An arginine in a target loop stands out at this site, where the starting antibody meets it with aromatic rings and a glutamate. The target is the HTH gntR-type domain of the fatty acid metabolism regulator protein from Vibrio cholerae serotype O1.

Target sequence: KSPAGFAEKYIIESIWNGRFPPGSILPAERELSELIGVTRTTLREVLQRLARDGWLTIQHGKPTKVNQF

Starting antibody Fv: VH: EVQLVESGGGLVQPGGSLRLSCAASGFKFSKFFINWVRQAPGKGLEWVGEIAPRVFSYTTHYAESVKGRFTISRDDSKNSLYLQMNSLKTEDTAVYYCARGEAFPQYNGNTYDKEQPWGQGTTVTVSS VL: DIVMTQTPLSLSVTPGQPASISCKSSQSLRSFVFGNRLNWVLQKPGQSPQRLIYEVSNRDSGVPDRFSGSGSGTDFTLKISRVEAEDVGVYYCMQDNILWTFGQGTKLEIK

Modelled complex:
């Protein structure tokens, strides 16, 4: 199982189980990469993909937000 | 040694308030979910609520039976967890435990901490 | 809300004999990332609860190998291959996938 695949599913399942509820703010990349156990580069790739797929909103200079559904 | 120690229990009248504390030692308190669990006399274990670590924004969740009356907070600098109980009812009479939640698994096979310490409990009696 | 149902609620066992406790959840406890989040907790008389088994079948440190857990999805079982006097107490199944939920408890006594 790839690190990116694991991190992606980790975040999605954490959204569904309420650990990262819709409308909430994700931790900073450093903290989140440490939590999941992947590199910051891997995490960044995953966050961009999740944002592209409509799970997250990423804005320069602002914390990443979990979208509301 | 990994330890949780509850305190602050006592006798209180219905409608009163009480604040419980849980002091942690021997582990990295700030990394863990911490739960309150209670046990009424002669009854089973009942989950009361949880508080998340900072990485999950200290989010709290509560059992429906206590929602709106109980508030969980933590002070990571003091390795301490708190339960503020307001509008107490006789059915809130119980031994209250704090218990460490599990860290979620990590990618590289670093399993979460395999210990689940529980405190010894502190007794709350709500009686006229 | 997830409901955890244990059977039986009480067991009386002759020392050296096996014991088996069933736990059923109202929803699947399966998680791709987090596994089946089913635990077994023992509360011995006069003591605080202590976890015995996590993620269905993994024994906590110091738990004798006569304790074994099995199951998946919604159906789980705790077995004690040879009950000893020190095993008396109340056994709870508990899920920690979505918050925490305990079963009603199974009281184990020695005949």
């Amino acid at each position: 199982k790839s690190p990116a695949g694991f991190a992606e599913k980790y975040i999605i399942e954490s959204i569904w189980n309420g650990r990262f509820p819709p409308g909430s703010i994700l931790p900073a990349e450093r903290e989140l990469s440490e939590l999941i156990g992947v590199t910051r580069t891997t995490l960044r790739e995953v966050l961009q993909r999740l944002a592209r797929d409509g799970w997250l909103t990423i804005q320069h200079g602002k914390p990443t937000k979990v979208n509301q559904f | 040694e990994v330890q949780l120690v509850e305190s602050g229990g006592g006798l209180v009248q219905p409608g009163g308030s009480l604040r419980l504390s849980c002091a942690a030692s021997g582990f990295k308190f700030s990394k863990f979910f911490i739960n309150w669990v209670r046990q009424a006399p002669g009854k089973g274990l009942e989950w009361v609520g949880e508080i998340a670590p900072r990485v999950f924004s200290y989010t709290t969740h509560y059992a429906e039976s206590v929602k709106g009356r109980f508030t969980i907070s933590r002070d990571d600098s003091k390795n301490s967890l708190y339960l503020q109980m307001n509008s107490l009812k006789t059915e809130d009479t119980a031994v209250y435990y704090c218990a460490r939640g599990e860290a979620f698994p990590q990618y590289n096979g670093n399993t979460y901490d395999k210990e689940q310490p529980w405190g010894q409990g502190t007794t709350v009696t709500v009686s006229s | 809300d997830i409901v955890m149902t244990q059977t039986p609620l009480s067991l009386s066992v002759t020392p050296g004999q096996p014991a088996s406790i069933s736990c059923k959840s109202s929803q699947s406890l399966r998680s791709f990332v987090f596994g089946n989040r089913l635990n077994w907790v023992l509360q011995k008389p006069g003591q605080s609860p202590q976890r015995l088994i996590y993620e269905v079948s993994n024994r906590d440190s110091g738990v004798p190998d006569r304790f074994s857990g099995s199951g998946s999805g919604t159906d789980f079982t705790l077995k004690i291959s040879r009950v000893e006097a020190e095993d008396v107490g109340v056994y709870y199944c508990m899920q920690d996938n979505i918050l925490w939920t305990f079963g009603q408890g199974t009281k184990l006594e020695i005949k």

All structures and binding outcomes here are computed, not measured. Numbering runs sequentially along each chain. Antibody residues are marked heavy or light; all others belong to the target. Each trial mutates the template, the best design so far.

What do heavy p.Phe33Trp, p.Glu50Trp and p.Ser57Trp do to the starting design?

Prediction: Predicted binding is about unchanged, so the template stays. Heavy Trp33 only grazes Arg19, where phenylalanine packed, and heavy Glu50's salt bridge to that arginine disappears. A new hydrogen bond from heavy Trp57 to the Ile25 backbone may help offset these losses.

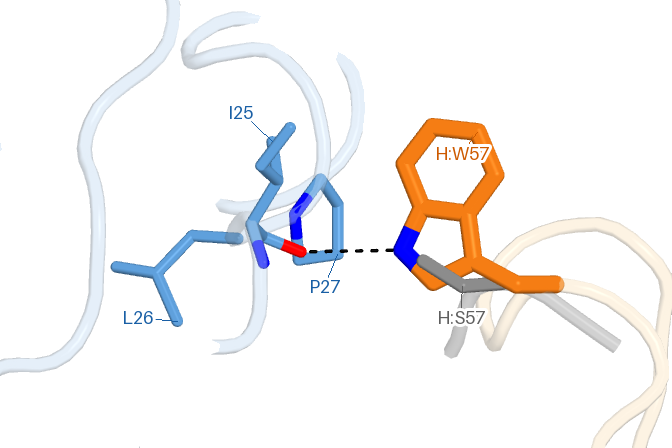
Heavy p.Ser57Trp, with the old side chain gray, the new one orange, and target Ile25, Leu26 and Pro27 blue. Each close-up shows one of several predicted models, with close polar atoms joined by dashes; some don't hold up in repeat predictions, and the text doesn't count them.

What if heavy p.Phe33Arg and p.Glu50Trp accompany light p.Val33Arg?

Prediction: Predicted binding is far weaker, and the antibody cannot be placed reliably. In the template, heavy Phe33 and Glu50 engage Arg19, while light Val33 nestles against Phe6, Lys9, Tyr10 and Glu13. Arginines near Arg19 and Lys9 may bring repulsion and crowding.

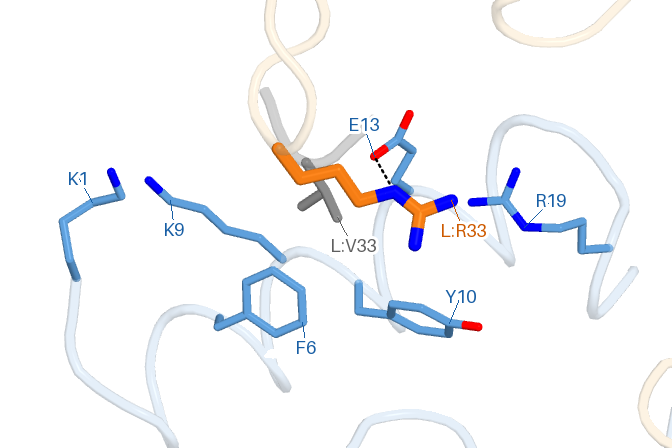
Light p.Val33Arg with target Phe6, Lys9, Tyr10 and Glu13.

How does heavy p.Gln106Lys, in CDR-H3, fare alone?

Prediction: It is predicted to improve binding slightly and joins the template. Lysine keeps glutamine's packing against Ile36 and hydrogen bond to the Glu34 backbone, but loses the bond to Leu35. Its positive charge may suit this helix end, where backbone carbonyls and an acidic side chain gather.

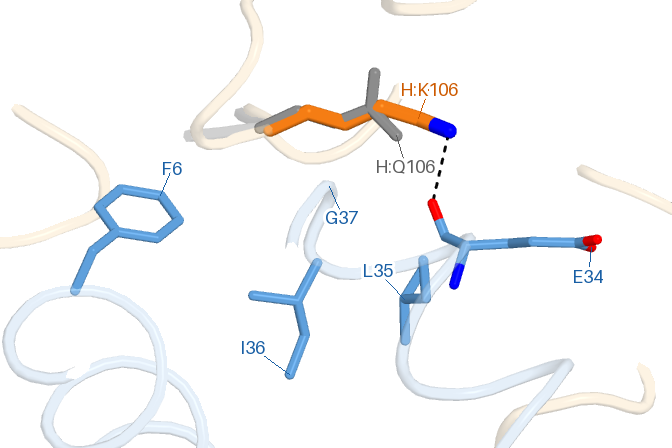
Heavy p.Gln106Lys with target Glu34, Leu35 and Ile36.

What follows from heavy p.Val55Ile and p.Ser57Gly with light p.Phe32Leu?

Prediction: Predicted affinity is about the same, and none is kept. Heavy Ile55 adds Glu31 to valine's contacts with Pro27 and Leu35, while heavy Gly57 gives up a marginal touch on Ile25. Light Leu32 gains contact with Glu13 as light Val33 loses it, possibly an even trade.

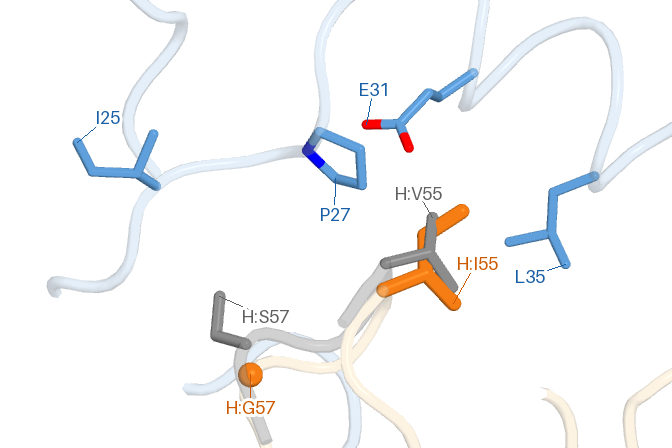
Heavy p.Val55Ile and p.Ser57Gly with target Ile25, Pro27, Glu31 and Leu35.

What does light p.Phe34Ala do in CDR-L1?

Prediction: Predicted binding is essentially unchanged, and the template stands. Removing the ring removes its packing against Tyr10, suggesting that this contact is dispensable or offset by small shifts elsewhere.

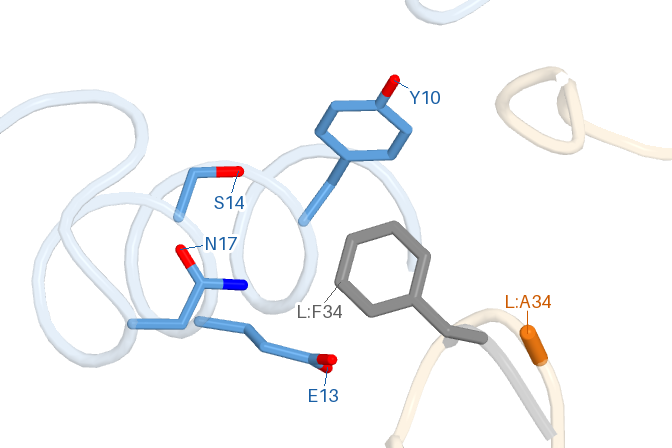
Light p.Phe34Ala with target Tyr10, Glu13, Ser14 and Asn17.

How do heavy p.Asn108Gly and p.Lys114Tyr combine with light p.Phe32Leu?

Prediction: Predicted affinity stays level, so nothing carries forward. Heavy Gly108 loses asparagine's packing and backbone hydrogen bond with Gly37, and heavy position 114 has no lasting target contact either way. Light Leu32 engages Glu13 instead of Lys9.

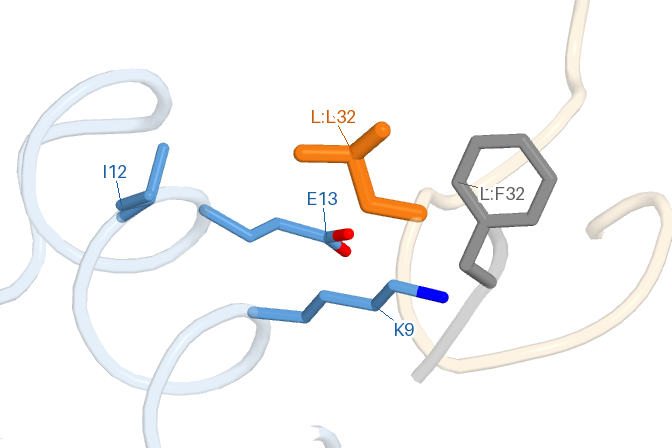
Light p.Phe32Leu with target Lys9, Ile12 and Glu13.

What happens with heavy p.Phe104Gln plus light p.Phe32Asp and p.Val33His?

Prediction: The variant is predicted to bind about as tightly and is set aside. Heavy Gln104 replaces ring packing against Tyr10 and Arg19 with hydrogen bonds to both. Light Asp32 loses the Lys9 contact, but light His33 still rests against Phe6 and Lys9 and hydrogen bonds to Glu13. Polar contacts apparently can replace some packing here.

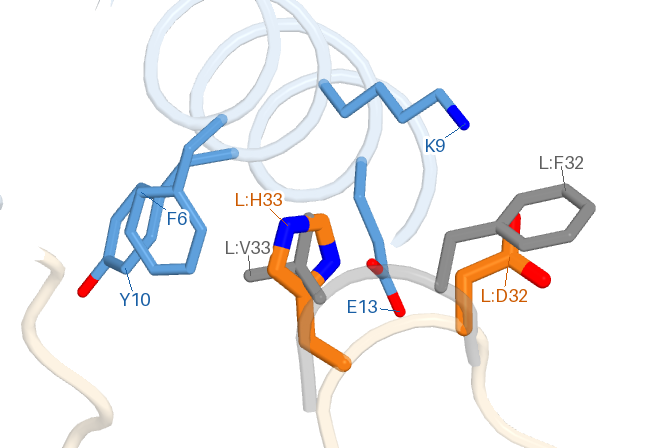
Light p.Val33His and p.Phe32Asp with target Phe6, Lys9 and Glu13.

What about heavy p.Lys28Thr and p.Val55Ile with light p.Phe32Leu?

Prediction: Predicted binding is much the same, leaving the template in place. Neither residue at heavy position 28 steadily touches the target. Heavy Ile55 again reaches Glu31, while light Leu32 exchanges Lys9 packing for a hydrogen bond from its backbone to Glu13.

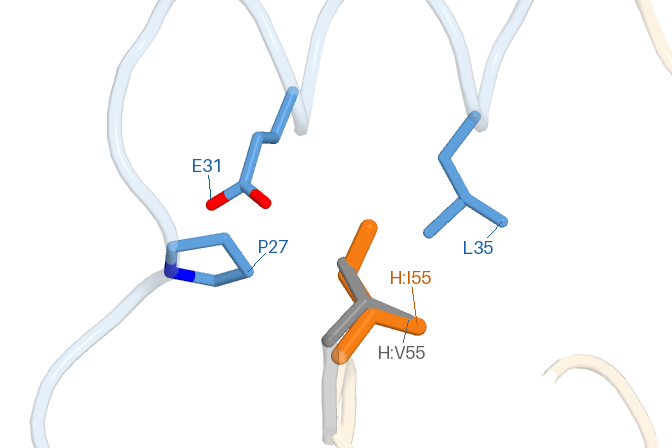
Heavy p.Val55Ile with target Pro27, Glu31 and Leu35.

How does the template respond to heavy p.Lys106Trp with light p.Phe32Glu and p.Val33Met?

Prediction: Predicted affinity is far lower, with no dependable model of the complex. The mutations replace the lysine bonded to Glu34 and both light residues lying against Lys9. Added bulk or altered charge could be responsible, but no mutation is isolated.

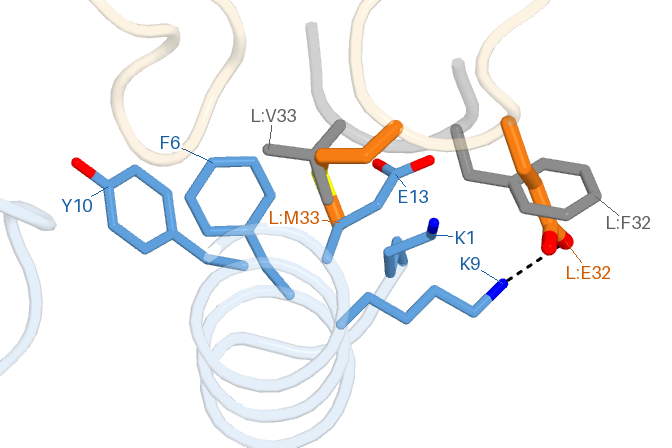
Light p.Val33Met and p.Phe32Glu with target Phe6, Lys9 and Glu13.

What comes of heavy p.Tyr107Ser with light p.Val33Trp and p.Phe34Arg?

Prediction: Together they are predicted to impair binding severely, leaving the antibody's position uncertain. Heavy Tyr107 spans Lys1, Ser2, Pro3, Phe6 and Val38, a surface serine probably cannot cover. Light Trp33 may also crowd the helix carrying Tyr10, where light Phe34 previously packed.

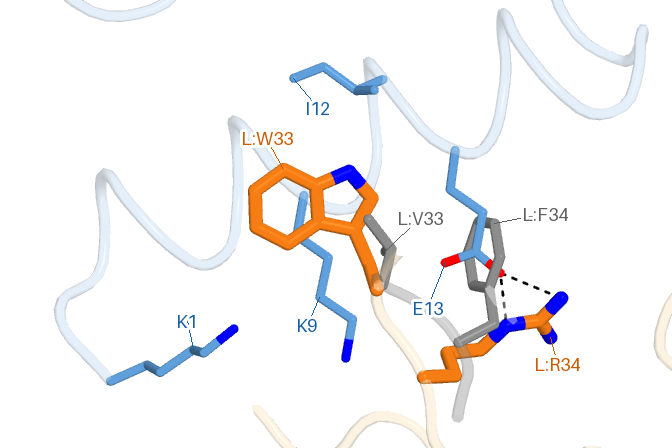
Light p.Val33Trp and p.Phe34Arg with target Lys9, Ile12 and Glu13, the old binder overlaid on the new pose.

What if heavy p.Phe33Trp and p.Lys106Ile join light p.Val33Lys?

Prediction: Predicted binding is greatly reduced, and no trustworthy arrangement emerges. Heavy Ile106 has no side-chain donor for the Glu34 backbone, and light Lys33 puts a long, positive side chain where valine met Lys9. Either could matter; heavy Trp33 has already appeared in a neutral combination.

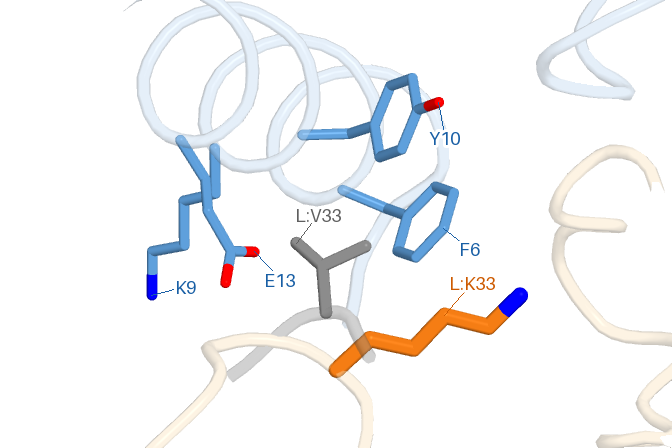
Light p.Val33Lys with target Phe6, Lys9, Tyr10 and Glu13.

What is the effect of heavy p.Asn108Thr alone?

Prediction: Predicted binding is about unchanged, and asparagine stays. Threonine preserves the backbone-to-backbone hydrogen bond with Gly37 and swaps packing for a further bond to that backbone. With glycine also tolerated in combination, this side chain seems to matter little.

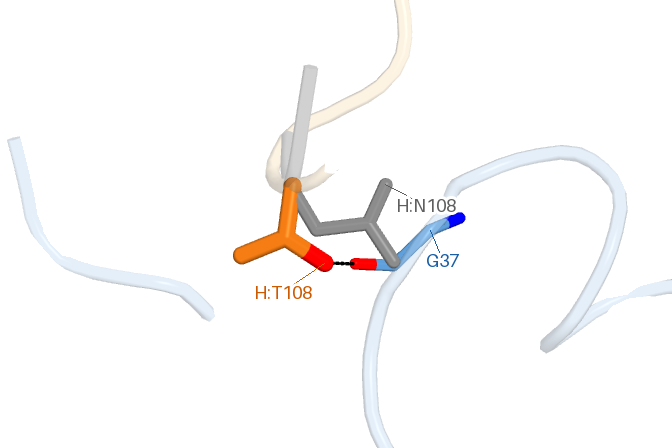
Heavy p.Asn108Thr with target Gly37.

And heavy p.Tyr107Ile alone?

Prediction: The variant is predicted to bind more weakly and is dropped. Isoleucine keeps Pro3, Phe6 and the backbone bond with Ile36 and adds Gly37, but loses Lys1, Ser2 and Val38. Heavy Lys106 also loses its bond to Glu34. Tyrosine's reach and hydrogen bonding seem to supply what hydrophobicity alone cannot.

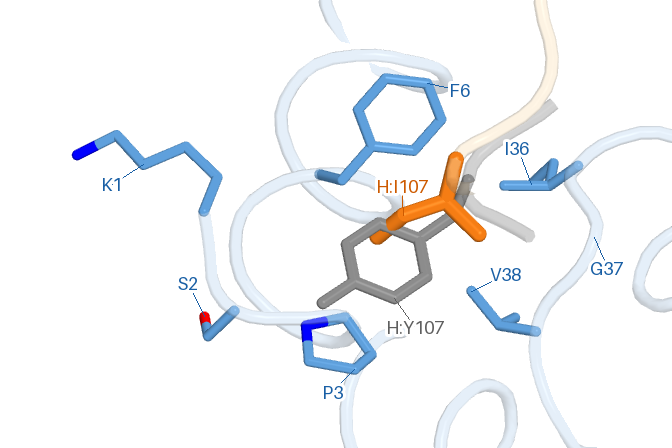
Heavy p.Tyr107Ile with target Lys1, Ser2, Pro3, Phe6 and Val38.

How do heavy p.Phe104Leu and p.Gln116Leu fare with light p.Phe32Leu?

Prediction: Predicted binding is stronger, and all three enter the template. The contacts do not explain why. Heavy Leu104 merely brushes Tyr10 and Arg19, where phenylalanine packed; heavy position 116 has no steady target contact before or after; and light Leu32 keeps the Lys9 contact.

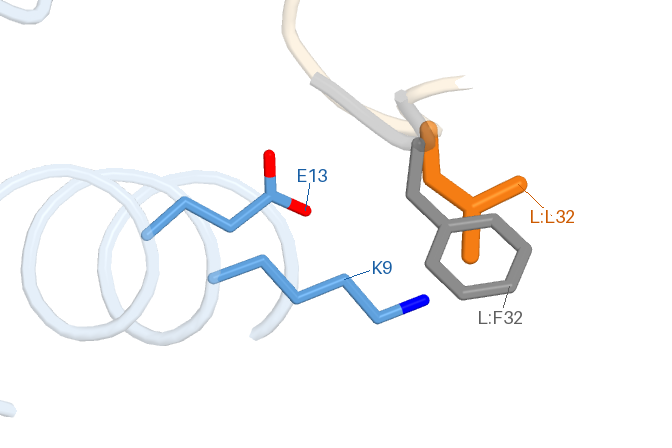
Light p.Phe32Leu with target Lys9 and Glu13.

What results from heavy p.Val55Ile and p.Leu116Met with light p.Asn97Leu?

Prediction: Predicted affinity is higher, making this the template. Heavy Ile55 extends its packing to Glu31, and heavy Met116 remains without a steady contact. Light position 97 shifts its faint touch from Arg19 to Asn17, against which light Ile98 now packs. The added packing may help, but heavy Ile55 also appears in neutral trials, and no single mutation can take credit.

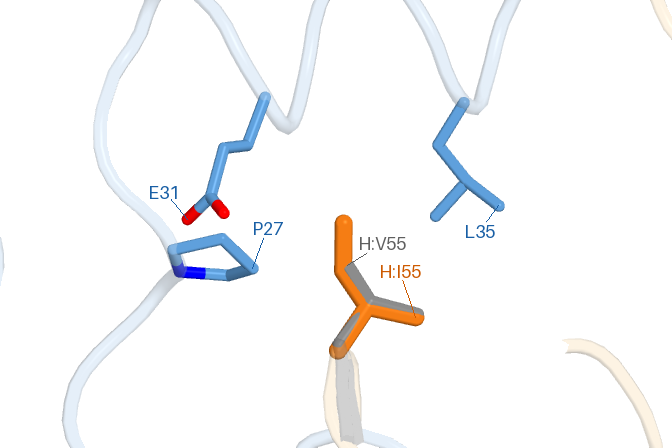
Heavy p.Val55Ile with target Pro27, Glu31 and Leu35.

What do heavy p.Ser57Gly and p.Glu102Gln do with light p.Ile98Lys?

Prediction: Predicted binding is reduced, so the template is retained. Light Lys98 loses isoleucine's packing against Asn17, and light Leu32 loses Lys9. Heavy position 57 has no stable contact either way, and heavy Gln102 gains only a glancing one with Arg19. The lost packing is a plausible cause.

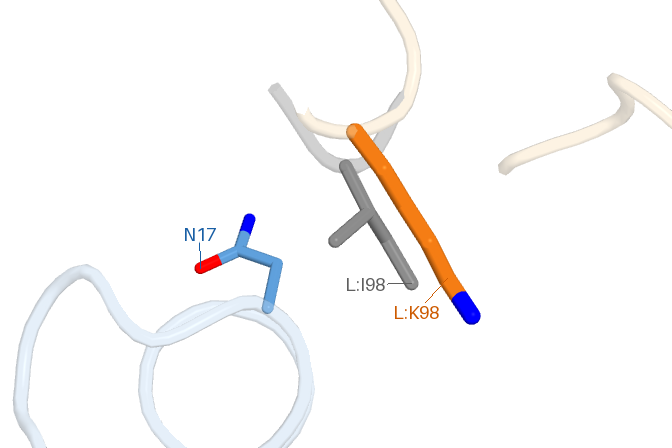
Light p.Ile98Lys with target Asn17.

The best design overall differs from the start by heavy p.Val55Ile, p.Phe104Leu, p.Gln106Lys and p.Gln116Met, and light p.Phe32Leu and p.Asn97Leu. Its interface is confidently modelled, and its predicted binding is far stronger than the starting antibody's.

Final design: VH: EVQLVESGGGLVQPGGSLRLSCAASGFKFSKFFINWVRQAPGKGLEWVGEIAPRIFSYTTHYAESVKGRFTISRDDSKNSLYLQMNSLKTEDTAVYYCARGEALPKYNGNTYDKEMPWGQGTTVTVSS VL: DIVMTQTPLSLSVTPGQPASISCKSSQSLRSLVFGNRLNWVLQKPGQSPQRLIYEVSNRDSGVPDRFSGSGSGTDFTLKISRVEAEDVGVYYCMQDLILWTFGQGTKLEIK

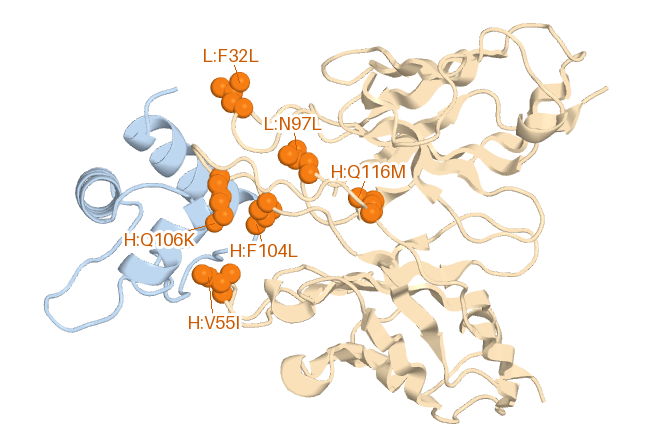
The whole final complex, target pale blue and binder pale orange, with side chains that differ from the start as orange spheres.

The predictions favor tyrosine at heavy 107, covering the target's N-terminal residues, Phe6 and Val38, and slightly favor lysine over glutamine at heavy 106, beside the Glu34 backbone. Light 33 appears to need a compact side chain against Phe6 and Lys9: valine serves, and histidine is tolerated in combination.

Around these, heavy Phe33 and Phe56 pack against Arg19, heavy Arg54 forms a salt bridge with Glu31, and light Ser31 hydrogen bonds to Glu13, though none is tested alone. Grouped mutations favor aliphatic side chains at heavy 55 against Pro27, Glu31 and Leu35, at light 32 against Lys9, and at light 98 against Asn17, along with nonpolar residues at heavy 104 and 116 and light 97.

The predictions argue against shrinking heavy Tyr107 and, on the less direct evidence of combinations, against long or very bulky residues at light 33, hydrophobic replacements for heavy Lys106, and lysine at light 98.